# A nanobody against Legionella RuvC

The target was the crossover junction endodeoxyribonuclease RuvC from Legionella pneumophila: MTIILGIDPGSRVTGYGLIKESDRKIAYIDSGCIRTSNDVELSHKLLQIYDGICELMDHYSPTEVAIEQIFMHNNPNSALKLGHARGVAMVAAASHRAKICEYSAREIKQSVVGYGAAEKDQVSHMVVELLQLNRAPQKDAADALAIAICHSHMRNGLSKLIGSRGTKRRRMRL

The starting binder was a nanobody (VHH): DVQLQASGGGSVQAGGSLRLSCVASQNVSSFFLVGWYRQVPGSQRERVALIFLELIQYAGSVEGRFTISRDNAKNSIYLQMNNLKPEDSAVYYCRAFYRRFYWGQGTQVTVSS

The predicted pose of the binder on its target:
Amino acid sequence: MTIILGIDPGSRVTGYGLIKESDRKIAYIDSGCIRTSNDVELSHKLLQIYDGICELMDHYSPTEVAIEQIFMHNNPNSALKLGHARGVAMVAAASHRAKICEYSAREIKQSVVGYGAAEKDQVSHMVVELLQLNRAPQKDAADALAIAICHSHMRNGLSKLIGSRGTKRRRMRL
Amino acid sequence: DVQLQASGGGSVQAGGSLRLSCVASQNVSSFFLVGWYRQVPGSQRERVALIFLELIQYAGSVEGRFTISRDNAKNSIYLQMNNLKPEDSAVYYCRAFYRRFYWGQGTQVTVSS
Repeated sequence: MTIILGIDPGSRVTGYGLIKESDRKIAYIDSGCIRTSNDVELSHKLLQIYDGICELMDHYSPTEVAIEQIFMHNNPNSALKLGHARGVAMVAAASHRAKICEYSAREIKQSVVGYGAAEKDQVSHMVVELLQLNRAPQKDAADALAIAICHSHMRNGLSKLIGSRGTKRRRMRL
Repeated sequence: DVQLQASGGGSVQAGGSLRLSCVASQNVSSFFLVGWYRQVPGSQRERVALIFLELIQYAGSVEGRFTISRDNAKNSIYLQMNNLKPEDSAVYYCRAFYRRFYWGQGTQVTVSS
């Protein structure tokens, strides 16, 4: 049995999703958002993200953490703020000795709905179905759950099956 | 568009078996998800069994009694239902995901005590 924490980094809203994997079955544990205060400086926003992730690590003891890679934007300030949030999330996870794996948006979509150009609502619908949720989670939480599901699939070697549907094989990053 | 046609329902005594079939309009190996759901009148549809790639999940109430499978040669998705109970009586629907979700038409299963 393995507990996986998925993280969708953001400077204002960081999504998190926790799943349990056992014998090629996945089950929902928890999901939500770490929201930073609007009226504080960036350093304090980053501390809020760090503290929030440490609290999750302390409470749920995930041994593996999956984080989305940065998507490069034309706006350098947005990319930089996302990089800060992502870096803080990685440090929090590493400080608890979790294994950290990273996935592109394309890899996450490919592993959850079968193709890398999928729309966000298609991903959200599949997350709800796979984890048997009563309702769709908040957008960033649903994305974080998708990241965790992607990690579970890649960890179990399902990447070769996904690749055989007309895409290049993906190497497992563990 | 994907078309799904479910069949194989019927009446059976408690403890009996039935096998439901769902024939697809395209190769079932192309579906990222296939599943079986059931609905009792006045209730929401509930998931009974799911195949997602190689991951297979069952509702707790049917685990050990039901088996979901697919057969690429016959372009079909199956639900083998063993040791049937009266509470298994429902309309059964197959479902598939190929870029979006699709439903089959229902097939009635009735289990007599």

Residues are numbered sequentially along each chain, without an antibody numbering scheme. The site centered on the target's helical residues Val112, Val113, Gln122, His125, Met126 and Glu129, with the Gly114–Tyr115 loop alongside. Arg24, Lys25 and the stretch from His153 to Arg165 extended it. All three CDRs and some framework residues of the binder took part.

Every structure and outcome here comes from computational prediction rather than measurement. Each variant was built on the incumbent, the best design so far, and compared with it.

## F31D and L53E

In the binder's CDR1, Phe31 grazed the target's Arg165, while Leu53 in CDR2 rested against Leu158 and Ile162. With both made acidic, the variant was predicted to associate less readily than the incumbent. It had no reliable pose, so new contacts could not be read. A carboxylate at 53 may have suited its hydrophobic neighbors poorly.

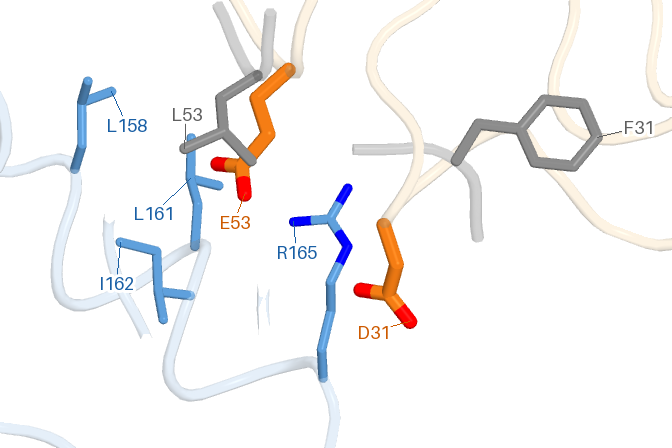
L53E and F31D, overlaid on the earlier pose near Leu158, Ile162 and Arg165, with old side chains gray, new ones orange and target residues blue. Throughout, dashed lines are the polar contacts of just the one model drawn; the text follows the consensus of the predictions, so the two can differ.

## S29A and L50K

The backbone of binder Ser29 hydrogen-bonded to the target's Arg165, and Leu50 lightly touched Glu129 and Leu130. Following these swaps, modelled binding was weaker and the pose uncertain. Alanine can make the same backbone bond, so a lysine charge at a sheltered position is the likelier cause.

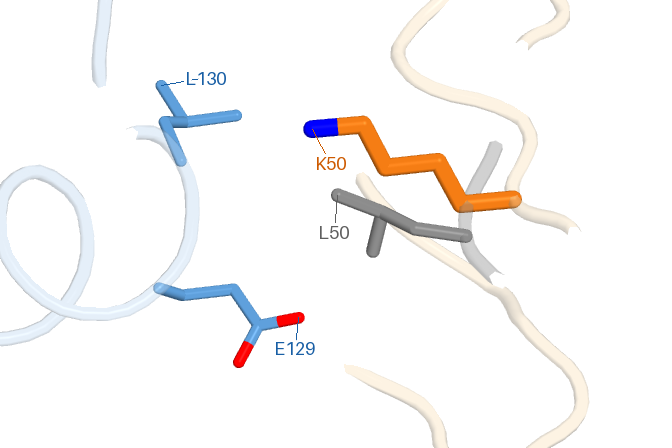
L50K beside the target's Glu129 and Leu130.

## S29P and F97L

Binder Ser29, with its backbone bond to Arg165, was changed together with Phe97, which lay on the target's Val113 and Met126. The computed effect was unfavorable, and no dependable complex emerged. Proline restricts the backbone and removes its amide hydrogen, while leucine covers less surface than phenylalanine. Either could have mattered.

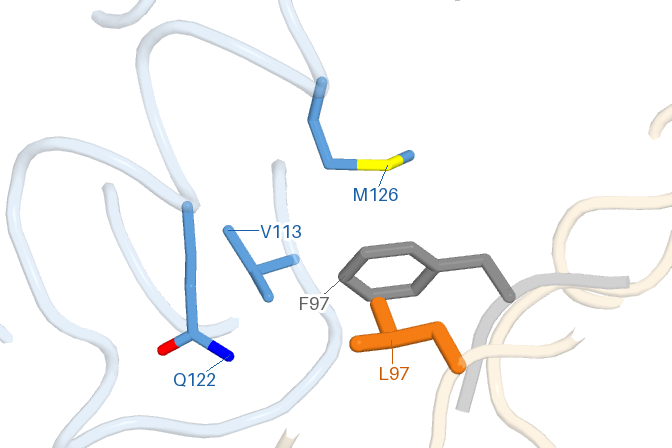
F97L among the target's Val113, Gln122 and Met126.

## L53F and R99K

Binder Leu53 touched the target's Leu158 and Ile162. Arg99 in CDR3 leaned on Tyr115 and bonded through its backbone to Gln122. This variant was expected to associate about as readily as the incumbent, which stayed in place.

Lys99 reproduced arginine's contacts. Phe53 kept Leu158 but lost Ile162, and the binder's Leu55 slipped off Leu158. Both swaps preserved the general chemistry, which probably explains the tolerance.

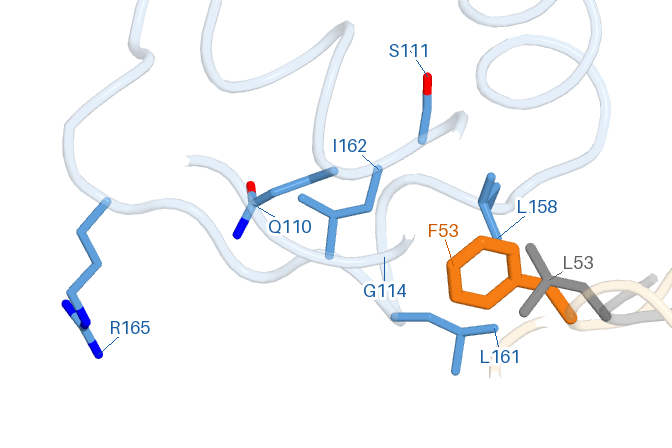
L53F near the target's Leu158, Leu161 and Ile162.

## R99F and F101S

Binder Arg99 met the target's Tyr115 and Gln122, while Phe101 covered His125 and Glu129. After these swaps, the binder was predicted to bind more weakly, with no settled pose. Serine would leave much of the helix face beneath the old ring uncovered, although Phe99 may have contributed.

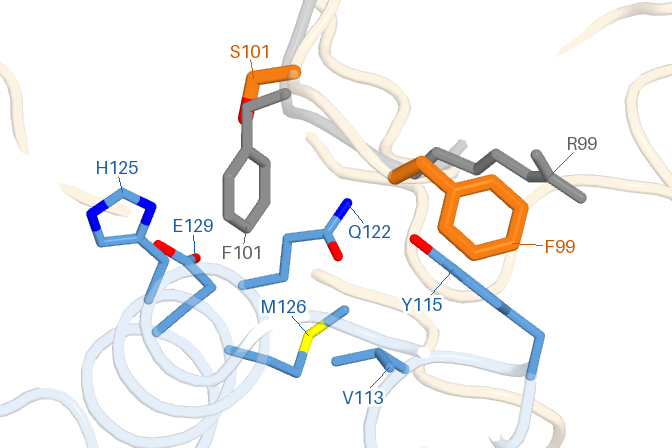
R99F and F101S, overlaid on the earlier pose near the target's Tyr115, Gln122, His125 and Glu129.

## E54Y and F101T

Binder Glu54 lay against the target's Leu161, and Phe101 against His125 and Glu129. The pair proved unfavorable for computed binding, and the model could not place the variant convincingly. Losing the ring at 101 again seems a plausible cost, but the bulk of Tyr54 was not tested separately.

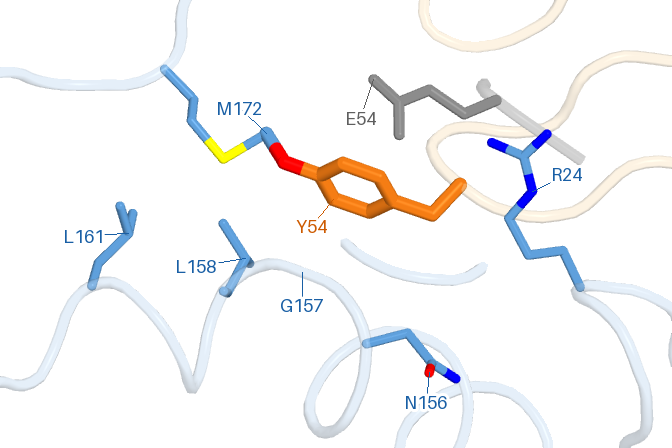
E54Y near the target's Asn156, Leu158 and Leu161.

## L33Y and E54V

Binder Leu33 in CDR1 sat on the target's Met126 and Glu129, and Glu54 touched Leu161. The variant was predicted to associate more readily and became the incumbent.

Tyr33 kept leucine's partners, reached Leu130 and hydrogen-bonded to Glu129. Val54 still touched Leu161. Elsewhere, the binder's Phe32 gained Tyr115, Phe52 traded Leu130 for Ser111 and Val113, and Arg47 lost its salt bridge to Glu129. Tyrosine plausibly suited this mixed patch, offering a ring to the hydrophobic residues and a hydroxyl to the acid. Valine may also have made a better neighbor for leucine, so the credit cannot be divided.

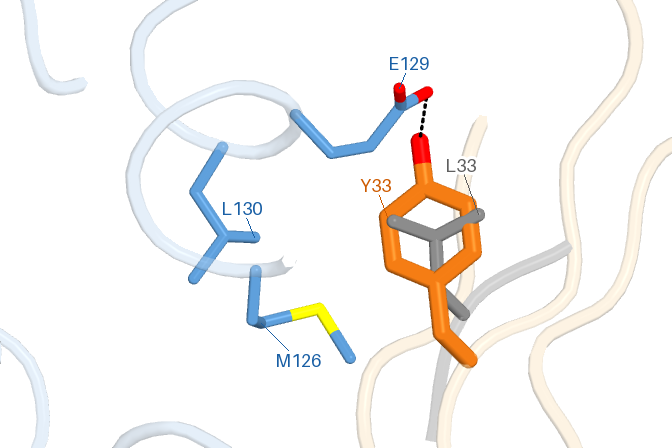
L33Y against the target's Met126, Glu129 and Leu130.

## R99Q and F101Y

Binder Arg99 retained its backbone bond to the target's Gln122, and Phe101 now spanned His125, Met126 and Glu129. Following these swaps, predicted binding was much weaker and the pose unreliable. Glutamine could have kept the backbone bond, so there may have been little room for a hydroxyl at 101.

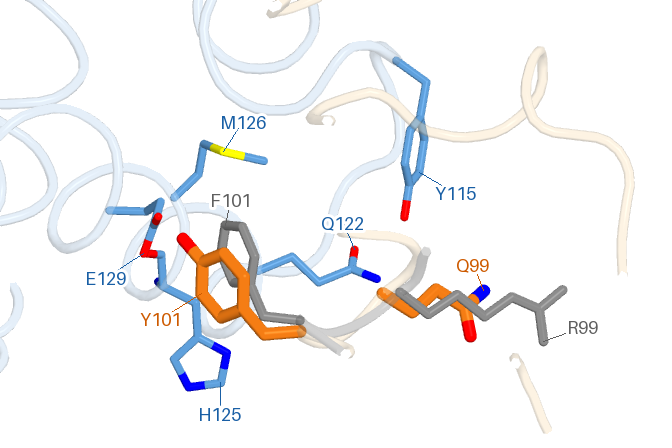
F101Y and R99Q, overlaid on the earlier pose near the target's Gln122, His125, Met126 and Glu129.

## R95T and F101W

Binder Arg95 in CDR3 packed against the target's Glu129 and formed a salt bridge with it, beside Phe101 on the same helix. The modelled effect was strongly unfavorable, leaving no trustworthy complex. Threonine has neither arginine's charge nor its reach, and tryptophan may have crowded the helix.

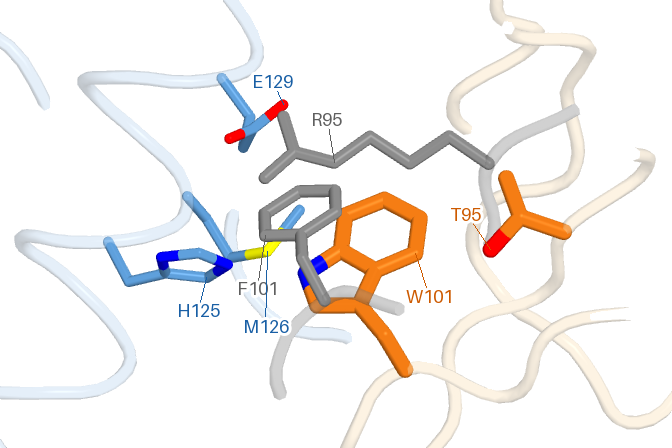
F101W and R95T beside the target's His125, Met126 and Glu129.

## F32Y and Y33N

Binder Phe32 rested on the target's Gly114 and Tyr115. Tyr33 covered Met126, Glu129 and Leu130, with a hydrogen bond to the glutamate. The variant was expected to associate far less readily, and its placement was uncertain. Asparagine probably could not fill the space at 33, while the effect of enlarging residue 32 remained unresolved.

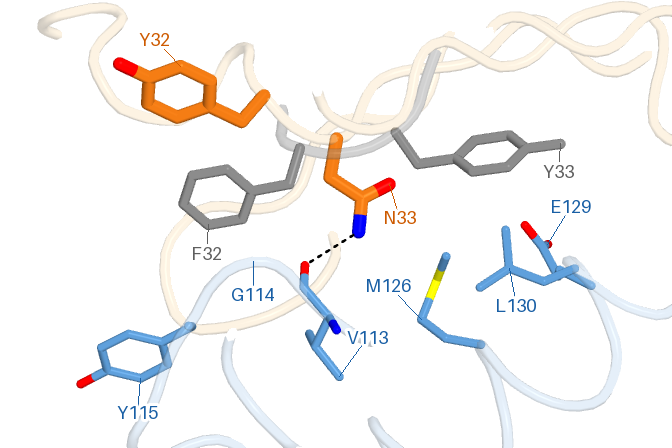
Y33N and F32Y near the target's Gly114, Tyr115, Met126, Glu129 and Leu130.

## L55I and Q57L

In CDR2, binder Leu55 touched the target's His153 and Asn156, and Gln57 hydrogen-bonded to the backbone of Arg24. With these swaps, computed binding became much weaker and no clear pose remained. A leucine side chain cannot make that bond, and isoleucine's earlier branch point may have altered the fit at 55.

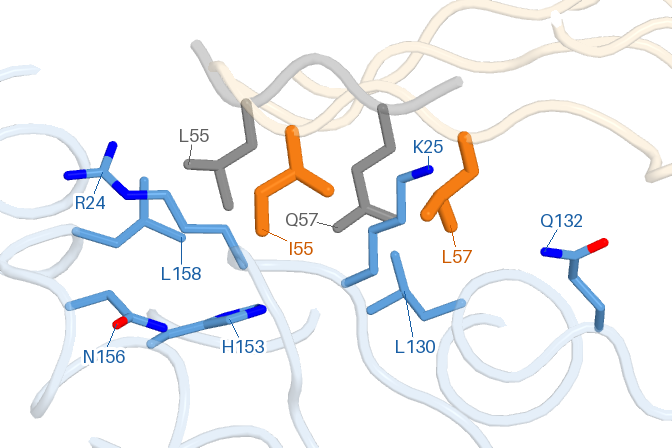
L55I and Q57L near the target's Arg24, His153 and Asn156.

## Y33S and R95Y

Both old residues engaged the target's Glu129, binder Tyr33 by a hydrogen bond and Arg95 by a salt bridge. Tyr33 also covered Met126 and Leu130. The predicted effect was highly unfavorable, without a credible pose. Removing the ring and the charge together probably left this central patch poorly matched.

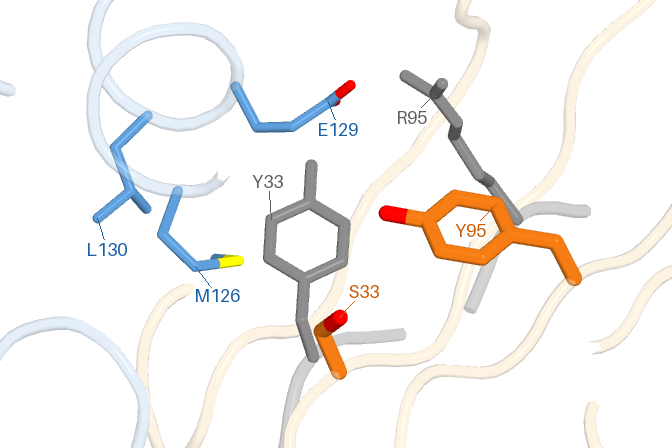
Y33S and R95Y beside the target's Met126, Glu129 and Leu130.

## R95N and F97V

Binder Arg95 paired with the target's Glu129, while Phe97 lay across Val113, Gln122 and Met126. In the model, this variant associated far less readily and found no consistent position. Both replacements were shorter, so a lost salt bridge and thinner packing could each account for the decline.

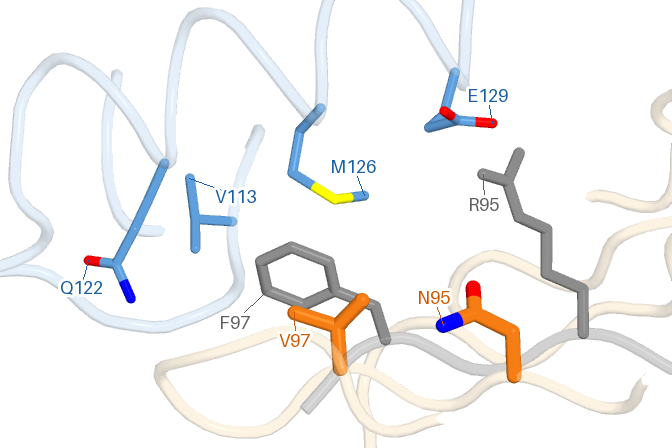
F97V and R95N near the target's Val113, Gln122, Met126 and Glu129.

## V28I and F32N

Binder Val28 made no lasting contact with the target, whereas Phe32 rested on Gly114 and Tyr115. Following these swaps, the binder was predicted to bind much more strongly, and it became the incumbent.

Asn32 gave up Tyr115, kept Gly114 and hydrogen-bonded to the backbone of Val113. Exposed backbone offers polar partners that a phenyl ring cannot satisfy, which makes this a plausible source of the gain. Ile28 still had no steady contact, though it may have helped shape CDR1.

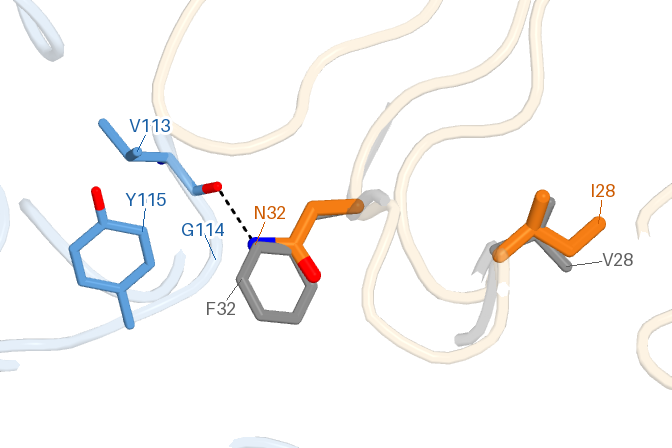
F32N and V28I with the target's Val113, Gly114 and Tyr115.

## F52I and F97D

Binder Phe52 nestled among the target's Ser111, Val112, Val113, Met126 and His153, and Phe97 covered Val113, Gln122 and Met126. The computed effect was strongly unfavorable, with the pose left in doubt. Isoleucine would probably underfill the first site, and aspartate would press a charge against the largely nonpolar second.

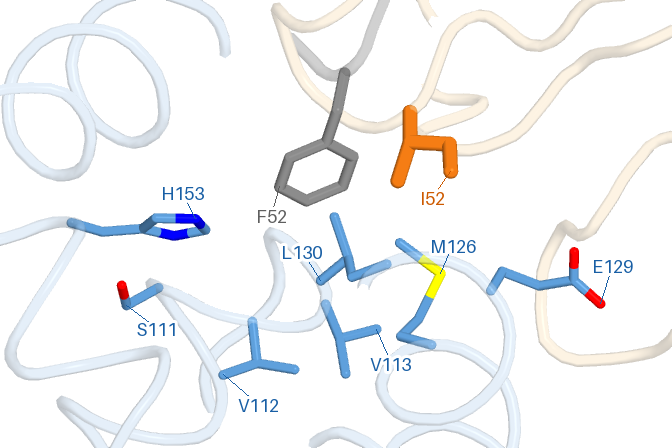
F52I among the target's Ser111, Val112, Val113, Met126 and His153.

## L55N and Q57Y

Binder Leu55 lay against the target's His153 and Asn156, while Gln57 held the backbone of Arg24. The variant was predicted to associate far less readily, and no reliable structure resulted. Asparagine offers less nonpolar surface than leucine, and tyrosine's hydroxyl may have overshot the place where glutamine bonded.

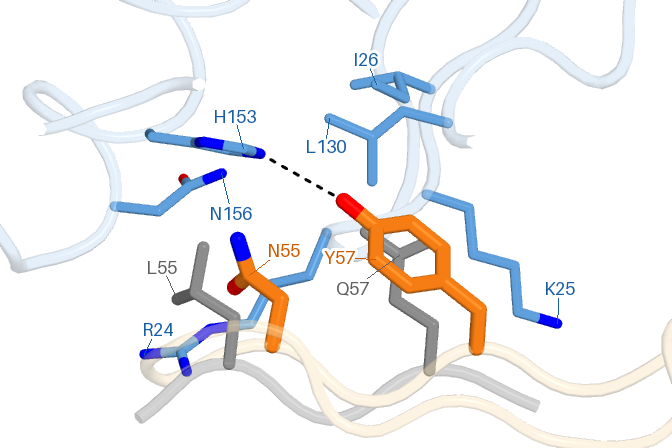
Q57Y and L55N near the target's Arg24, Lys25, His153 and Asn156.

## N32S and R99V

Binder Asn32 bonded to the backbone of the target's Val113 and touched Gly114. Arg99 used its own backbone to bond to Gln122. After these swaps, modelled binding was stronger, and the variant took over as incumbent.

Ser32 kept the Val113 bond but no longer packed on Gly114, and Val99 kept the Gln122 bond. A long, charged side chain was apparently unnecessary at 99. With no new contact made, the interface does not explain the improvement.

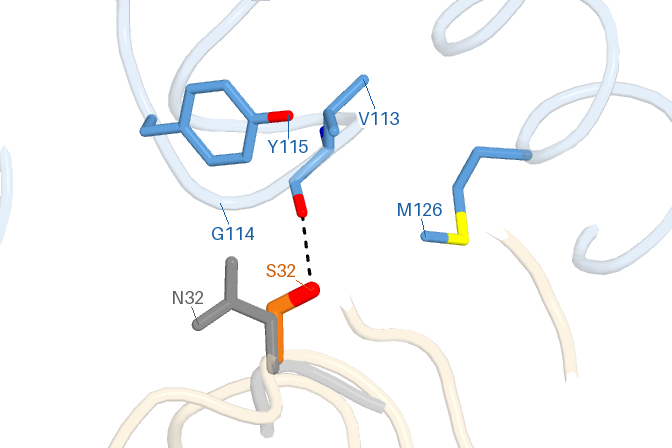
N32S near the target's Val113, Gly114 and Tyr115.

## F52T and R95N

Binder Phe52 filled the space between the target's Ser111–Val113, Met126 and His153, and Arg95 bridged to Glu129. The expected effect on binding was highly unfavorable, and the complex could not be placed with confidence. The small polar replacements probably sacrificed both hydrophobic packing and charge pairing.

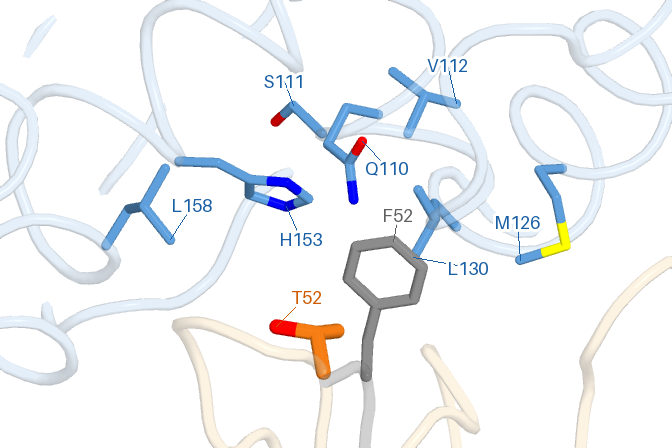
F52T near the target's Ser111, Val112, Met126 and His153.

## The resulting design

The best design overall came from the N32S and R99V variant: DVQLQASGGGSVQAGGSLRLSCVASQNISSFSYVGWYRQVPGSQRERVALIFLVLIQYAGSVEGRFTISRDNAKNSIYLQMNNLKPEDSAVYYCRAFYVRFYWGQGTQVTVSS

Relative to the start, it carried V28I, F32S, L33Y, E54V and R99V. Its predicted binding was far stronger, and its interface was modelled with confidence. Tyr33 still covered the target's Met126, Glu129 and Leu130, although its hydrogen bond was no longer seen.

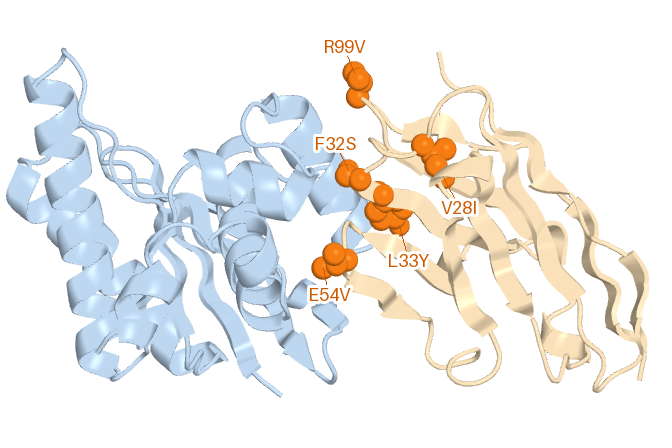
The whole final complex, with the target pale blue, the binder pale orange and side chains that differ from the start shown as orange spheres.

## What this target wants from a binder

The predictions favor an aromatic cover over the target's Val113 and Met126 and their neighbors, supplied by binder Tyr33, Phe52, Phe97 and Phe101. Every variant that shrank one of these rings fared worse, as did those with tyrosine or tryptophan at 101. Because swaps always came in pairs, these preferences remain inferences.

The target's Glu129 appears to want a positive partner, and every variant lacking binder Arg95 was predicted to bind much more weakly. Framework Tyr37 and Arg47 added hydrogen bonds to this glutamate's side chain and backbone, respectively, while binder Glu63 paired with the target's Lys25.

Around the edge, the predictions favor a small polar residue at binder position 32, serine or asparagine, to meet the backbone of Val113. They also favor keeping Leu55 against His153 and Asn156, Gln57 toward the backbone of Arg24, and a hydrophobic residue at 53 beside Leu158. Valine served at 54 and at 99, where the lasting contact came from the backbone.

The changes to avoid, on this computed evidence, are shrinking the central rings, removing the charge at 95, and placing charges against nonpolar surface at 50, 53 or 97.